A glutamate near the end of a helix is the landmark of this site, with a second glutamate beside it and leucines close by. It belongs to our target, a LysR family transcriptional regulator from Burkholderiales, possibly just one domain of it.

Here is the target: MELRHLRYFVAVAEELNFRRAAERVHIDQTPLSRTIRDLEEQWGVTLFVRAPRRLELTPAGIKLLVHARSLLIRLERTRCQVPPVCKHAS

And here is the starting binder, a nanobody: QVQLVESGGGVVQPGRSLRLSCAASGSIFEIILEGWYRQAPGKQRELVASIYHADNSTNYADSVKGRFTISRDNSKNTMYLQMNSLKPEDTAVYYCYAIVAYPGSSGGYVASRYWGQGTQVTVSS

The predicted pose of the binder on its target:
């Protein structure tokens, strides 16, 4: 699993909307949705529930969101300790 | 279900400050993430700031970093956005946003997104 895919998951989970998440991470909605499906298949879990008019997080999705956010913050702090990359926000 | 109510919007001059509040009420089980979005006329709704309940970690849009601060008061179930050094480009309707977990039909918890109705912030000379 690539770090980029974790960032895509966090975007979808925080937006709970594939279109807005795709805009946030600057890719088309179709490859974003495919990346999420591939992640679910690779891990054998369902991370999202697609209900009419809404996207929800499953219990596995909630756990992953909390851990993924913490990991990405720690990785960004490490990058900021190695000049000159401190210009980027988490 | 949770209800989110924003307050604190208004009309201010550039360079001034405003503090927005978002009170959460109703049937609240567990808030995972709270935040603020804004929507200027003719533009898409954009994330301004967010805060995770588990560790209070925050995220800010680049356009507001150093000027806006998100915070929470657990005793009041209220989230705040302190907006300093306001600019005309900050003019928008500001919406609070929460991801809240509730028991799902499958015996686990499911988290859904909830929105407030918005509060207008206008920065003009």
């Amino acid at each position: 699993m690539e770090l980029r895919h974790l960032r895509y998951f966090v975007a979808v989970a925080e937006e709970l909307n594939f279109r807005r998440a795709a805009e946030r991470v600057h890719i088309d909605q179709t490859p974003l949705s495919r990346t999420i499906r591939d992640l679910e298949e690779q891990w054998g879990v369902t991370l999202f529930v697609r209900a009419p008019r809404r996207l929800e997080l499953t219990p596995a999705g909630i756990k992953l969101l909390v851990h993924a956010r913490s990991l990405l913050i720690r990785l960004e702090r490490t990058r900021c300790q190695v000049p000159p990359v401190c210009k980027h926000a988490s | 279900q949770v209800q989110l109510v924003e307050s604190g919007g208004g009309v201010v001059q550039p360079g001034r400050s405003l503090r927005l509040s978002c009170a959460a009420s109703g049937s609240i089980f567990e808030i995972i993430l709270e935040g603020w979005y804004r929507q200027a006329p003719g533009k898409q709704r954009e994330l301004v700031a967010s805060i995770y309940h588990a560790d209070n970690s925050t995220n800010y849009a680049d356009s507001v970093k150093g000027r806006f601060t998100i915070s929470r008061d657990n005793s009041k179930n209220t989230m705040y956005l302190q907006m300093n050094s306001l600019k005309p480009e900050d003019t928008a309707v500001y919406y609070c946003y929460a991801i809240v977990a509730y028991p799902g039909s499958s015996g686990g918890y499911v988290a859904s997104r909830y929105w407030g109705q918005g509060t207008q912030v206008t920065v003009s000379s």

Every structure and outcome you will meet comes from computation, with no experiment behind it. Numbering runs sequentially along each chain rather than following an antibody scheme.

Our glutamate is the target's E14, contacted by the binder's L33, Y52, Y97 and I99. Its neighbour E15 hydrogen-bonds to the binder's framework residue Y37. The binder's CDR3 also runs along the target's strand at E56 and L57, while CDR2 meets the helix carrying L65 and R69.

## Candidate 1: position 57

We begin with S to R at position 57, in CDR2, which is predicted to impair binding. The serine only grazes the target's R69 and I73, and with arginine no reliable pose emerges. A long, positive side chain may be unwelcome so near R69.

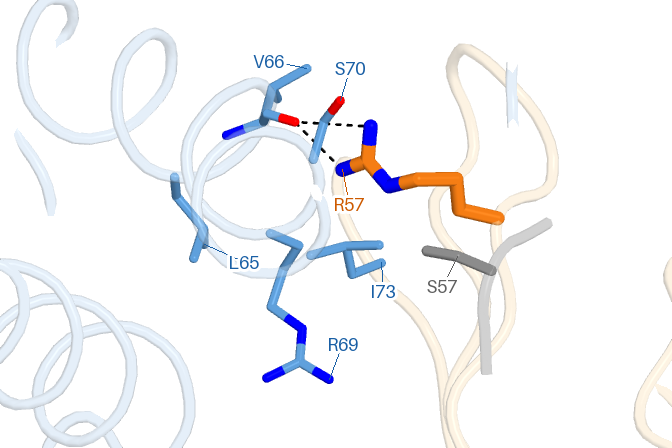
S to R at position 57, with the old side chain gray, the new one orange, and target residues including R69 and I73 blue. Here and below, any dashes link polar atoms that lie close in one sampled model; the description keeps to bonds found in a majority of the models.

## Candidate 2: position 113

R to T at position 113, in CDR3, is also predicted to impair binding. The arginine hydrogen-bonds to the backbone of the target's E15 and L16 and rests against L16, though it lies near the like-charged R20. The threonine variant cannot be placed with confidence; it probably lacks the reach for those bonds.

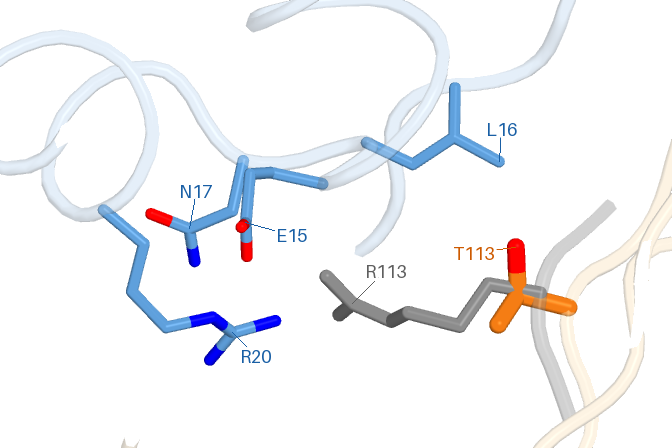
R to T at position 113, laid onto the earlier pose, with target E15, L16 and R20.

## Candidate 3: position 59

Binding is predicted to suffer with N to Y at position 59, in CDR2. The asparagine makes only glancing contact with the target's R69, and the tyrosine variant has no dependable pose. So slight a contact does not explain the loss.

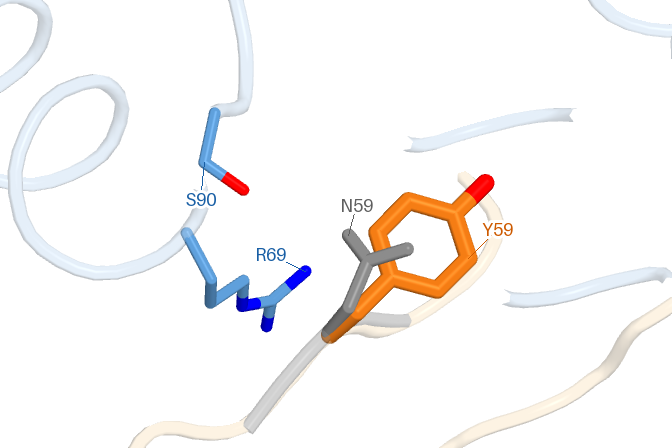
N to Y at position 59, laid onto the earlier pose, with target R69 and S90.

## Candidate 4: position 111

A to F at position 111, in CDR3, is predicted to impair binding severely. The alanine makes a backbone-to-backbone hydrogen bond with the target's L57 and nestles against L57 and I62. Phenylalanine leaves the pose uncertain. Backbones must come close to pair, which likely leaves little room for a ring.

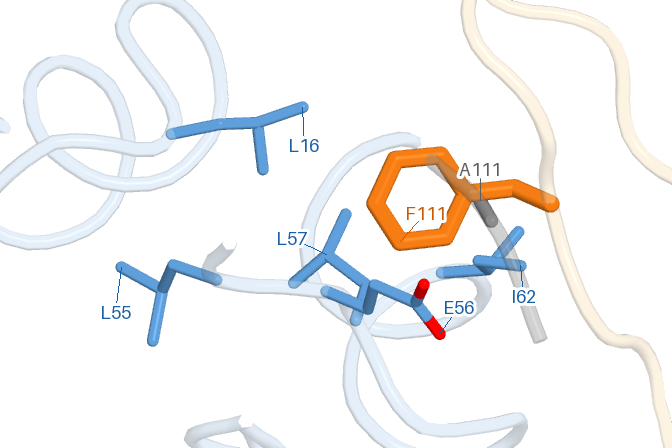
A to F at position 111, near target L16, L57 and I62.

## Candidate 5: position 113

With R to H at position 113, the prediction is impaired binding. No trustworthy pose replaces the one in which arginine bonds to the target's backbone at E15 and L16. Histidine is shorter, stiffer and usually neutral, so like threonine it may be a poor stand-in.

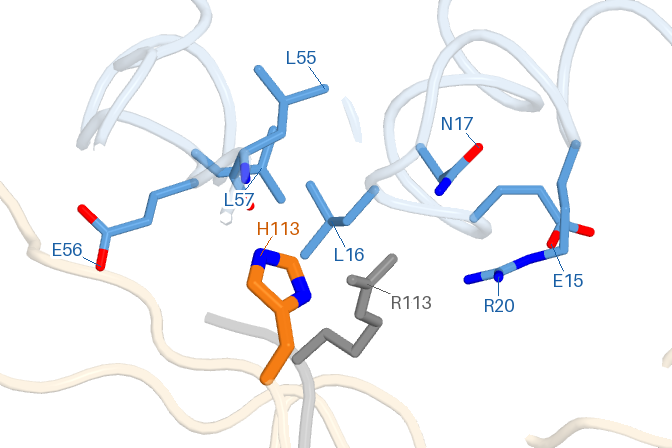
R to H at position 113, laid onto the earlier pose, with target E15, L16 and R20.

## Candidate 6: position 97

Y to R at position 97, at the base of CDR3, is predicted to leave binding about the same. The tyrosine hydrogen-bonds to the backbone of the target's E14, whereas arginine makes no lasting contact and the binder adopts another pose. That shift makes the lost bond hard to judge. The starting binder remains the best design so far.

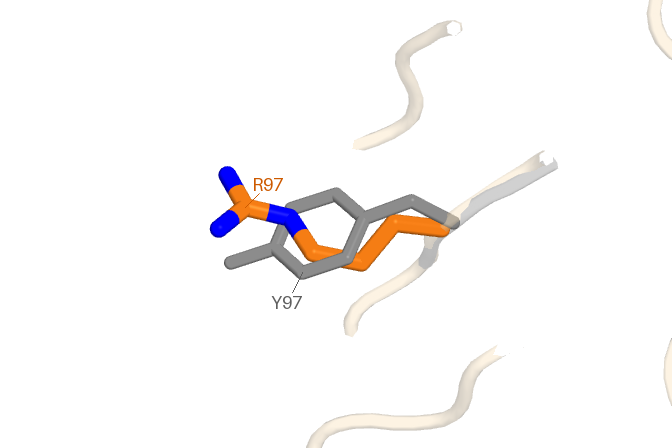
Y to R at position 97, with the old binder laid onto the new pose and no target residue near enough to draw.

## Candidate 7: position 109

Y to H at position 109, in CDR3, is predicted to improve binding greatly. Both residues merely brush the target's L57, T58, P59 and I62, so the contacts do not account for the gain. A smaller polar ring might suit the loop's shape, but that is a guess. This becomes the best design so far, and we carry H109 forward.

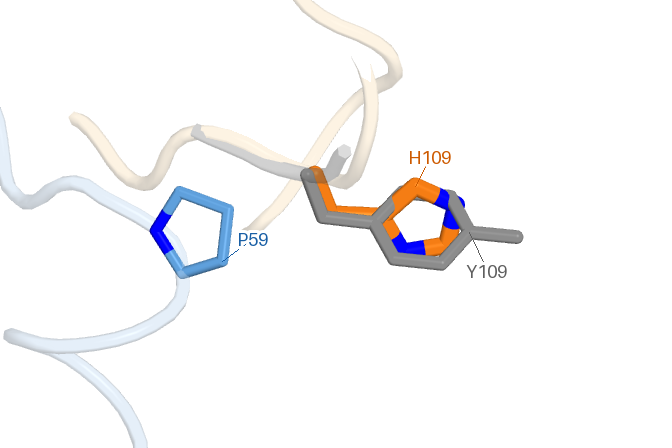
Y to H at position 109, beside target P59.

## Candidate 8: position 52

A large predicted loss of binding follows Y to W at position 52, in CDR2. The tyrosine hydrogen-bonds to the target's E14 and lies against E14, L65 and R69. The tryptophan variant yields no convincing pose. It is bulkier and has no hydroxyl, so it probably cannot serve both the glutamate and the neighbouring helix.

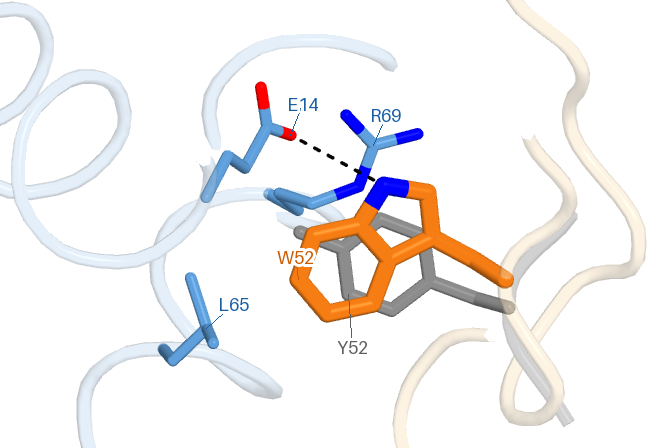
Y to W at position 52, among target E14, L65 and R69.

## Candidate 9: position 113

R to K at position 113 is predicted to improve binding. In the best design so far, arginine bonds to the backbone of the target's E15, touches L16 and sits near R20. Lysine bonds to the backbone of E14 and E15, leans on E15 and L16, and forms a salt bridge with E15. The close approach to R20 is gone.

Lysine seems to keep the necessary reach while placing its charge more favorably. We keep K113 alongside H109 in the new best design so far.

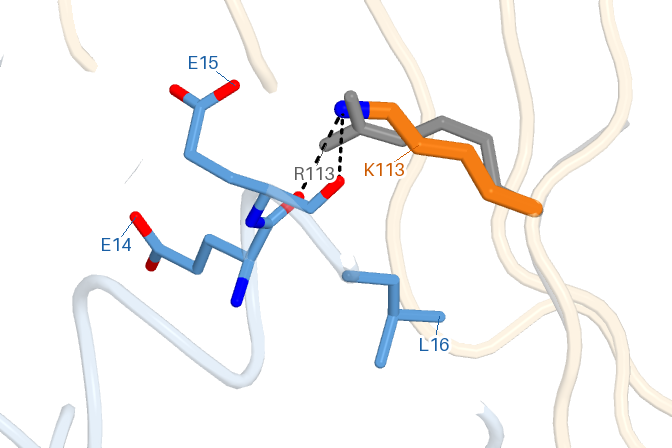
R to K at position 113, with target E14, E15 and L16.

## Candidate 10: position 52

Tried with K113 present, Y to W at position 52 is again predicted to impair binding sharply. This time we have a pose: tryptophan lies against the target's L65, V66 and R69, but loses all of tyrosine's contact with E14. Elsewhere, the binder's S57 gains a hydrogen bond to R69, and its V110 loses its packing against E56. Contact with the helix apparently cannot make up for these losses.

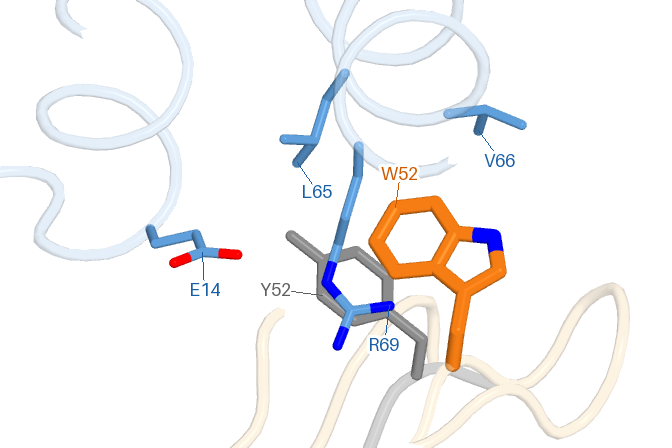
Y to W at position 52, with target E14, L65, V66 and R69.

## Candidate 11: position 109

H to L at position 109 is predicted to impair binding substantially. Leucine skims the same target residues as histidine: L57, T58, P59 and I62. Histidine thus fares better than either tyrosine or leucine, for reasons the contacts do not reveal.

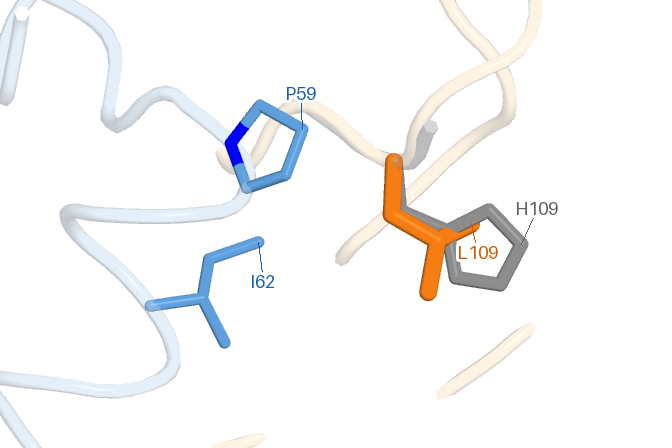
H to L at position 109, near target P59 and I62.

## Candidate 12: position 112

For S to L at position 112, in CDR3, predicted binding drops steeply. The serine hydrogen-bonds to the target's E56; leucine simply rests against R54 and E56. Trading a hydroxyl for hydrocarbon beside a carboxylate is a plausible cause.

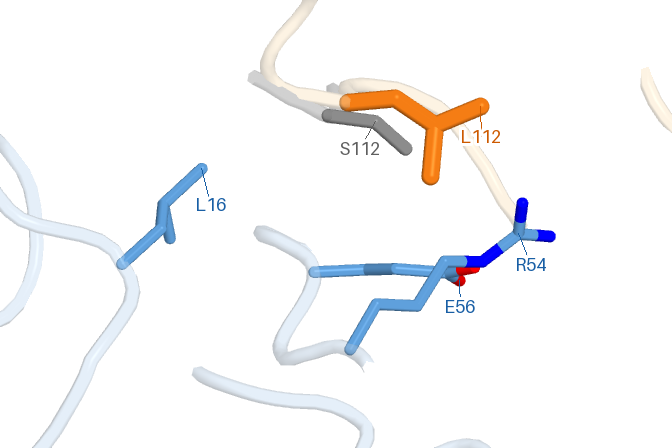
S to L at position 112, with target L16, R54 and E56.

## Candidate 13: position 112

S to Q at position 112 is likewise predicted to impair binding heavily. Glutamine touches the target's E56 but hydrogen-bonds to R54 instead. Both replacements are larger than serine and both lose its bond to E56, suggesting that polarity alone is not enough and the donor must be short.

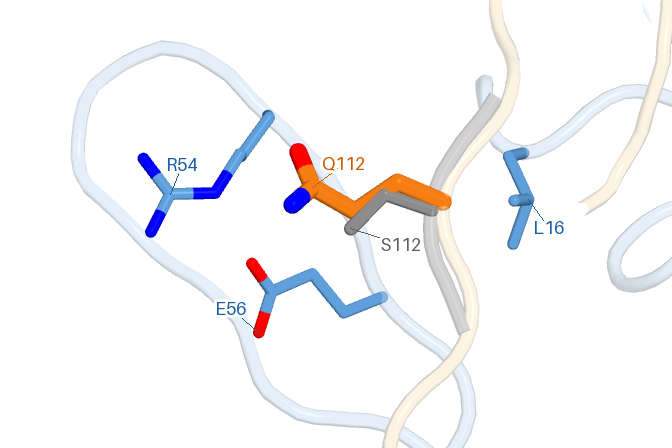
S to Q at position 112, with target L16, R54 and E56.

## Candidate 14: position 99

I to F at position 99, in CDR3, brings a major predicted impairment of binding. The isoleucine fits against the target's E14 and L16, while the phenylalanine variant has no credible pose. Both are hydrophobic, so the trouble is probably the size and shape of the ring.

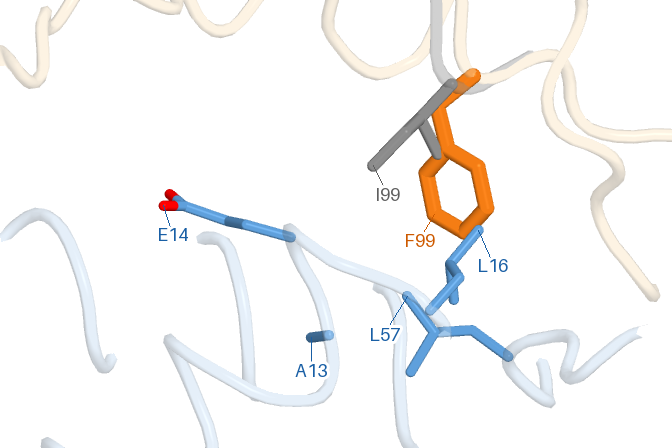
I to F at position 99, near target A13, E14, L16 and L57.

## Candidate 15: position 113

K to V at position 113 is predicted to impair binding by a wide margin. Valine still touches the target's L16, but the backbone hydrogen bonds and the salt bridge to E15 vanish. The binder's N59 now packs against R69, evidently without compensating. Together with threonine and histidine, this points to a need for length and positive charge.

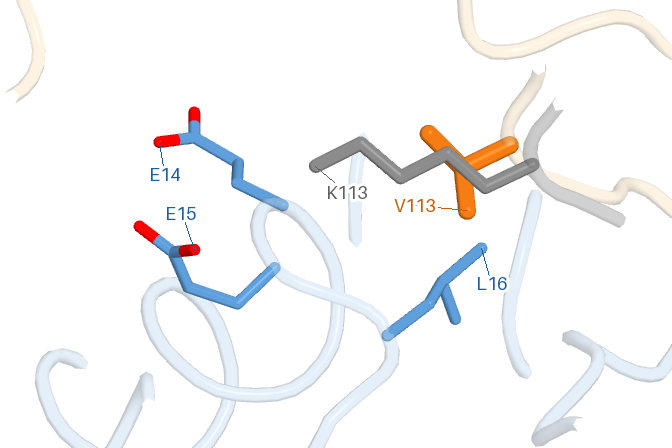
K to V at position 113, with target E14, E15 and L16.

## Candidate 16: position 59

With H109 and K113 in place, N to Y at position 59 is predicted to make little difference to binding. Tyrosine, like asparagine, scarcely meets the target's R69. The binder's Y37 gains packing against R20 and its S57 a hydrogen bond to R69, with no net benefit, so we keep asparagine. This substitution was unfavorable in the starting binder, so its effect seems to depend on the rest of the design.

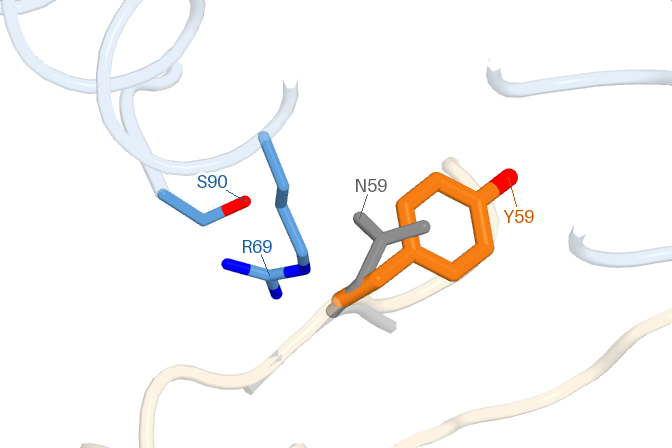
N to Y at position 59, with target R69 and S90.

## Candidate 17: position 111

A to W at position 111 is predicted to impair binding drastically. Where alanine pairs with the target's L57 backbone and tucks against L57 and I62, tryptophan gives no secure pose. As with phenylalanine, crowding is the likely reason.

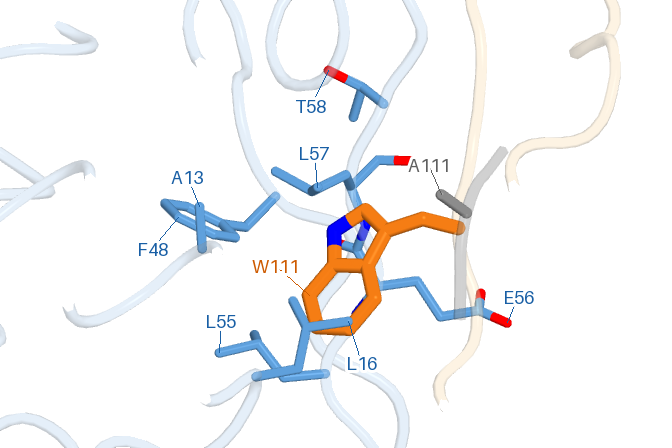
A to W at position 111, laid onto the earlier pose, with target L16, F48, E56 and L57.

## What the target asks for

The best design overall is candidate 9, carrying Y to H at position 109 and R to K at position 113. It is predicted to bind far better than the start, with moderate confidence in the modelled interface.

Its sequence is: QVQLVESGGGVVQPGRSLRLSCAASGSIFEIILEGWYRQAPGKQRELVASIYHADNSTNYADSVKGRFTISRDNSKNTMYLQMNSLKPEDTAVYYCYAIVAYPGSSGGHVASKYWGQGTQVTVSS

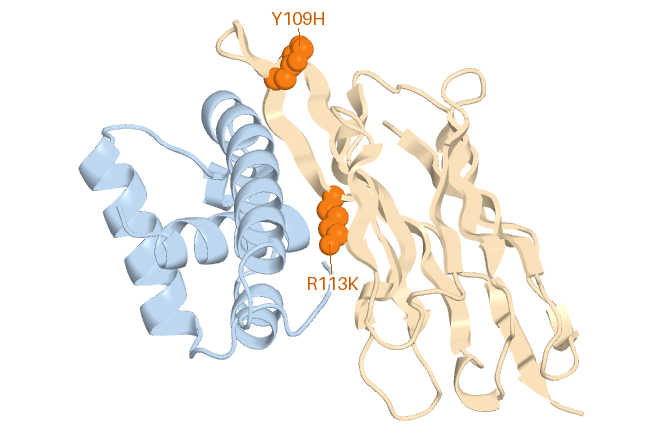
The final complex, with the target pale blue, the binder pale orange, and side chains that differ from the start as orange spheres.

Around the target's E14, E15 and L16, the predictions favor tyrosine at binder position 52 to hydrogen-bond with E14, isoleucine at 99 for compact packing, and lysine at 113 to reach the backbone and pair with E15. The binder's I32, L33, Y37, T58 and V110 also contribute contacts, though none was varied.

Along the target's strand, they favor small residues: alanine at binder position 111 against L57, and serine at 112 to bond with E56. At 109 they prefer histidine, although it hardly touches the target.

They argue against added bulk at binder positions 52, 99, 111 and 112, shorter uncharged side chains at 113, leucine at 109, and arginine at 57, close to the target's own R69.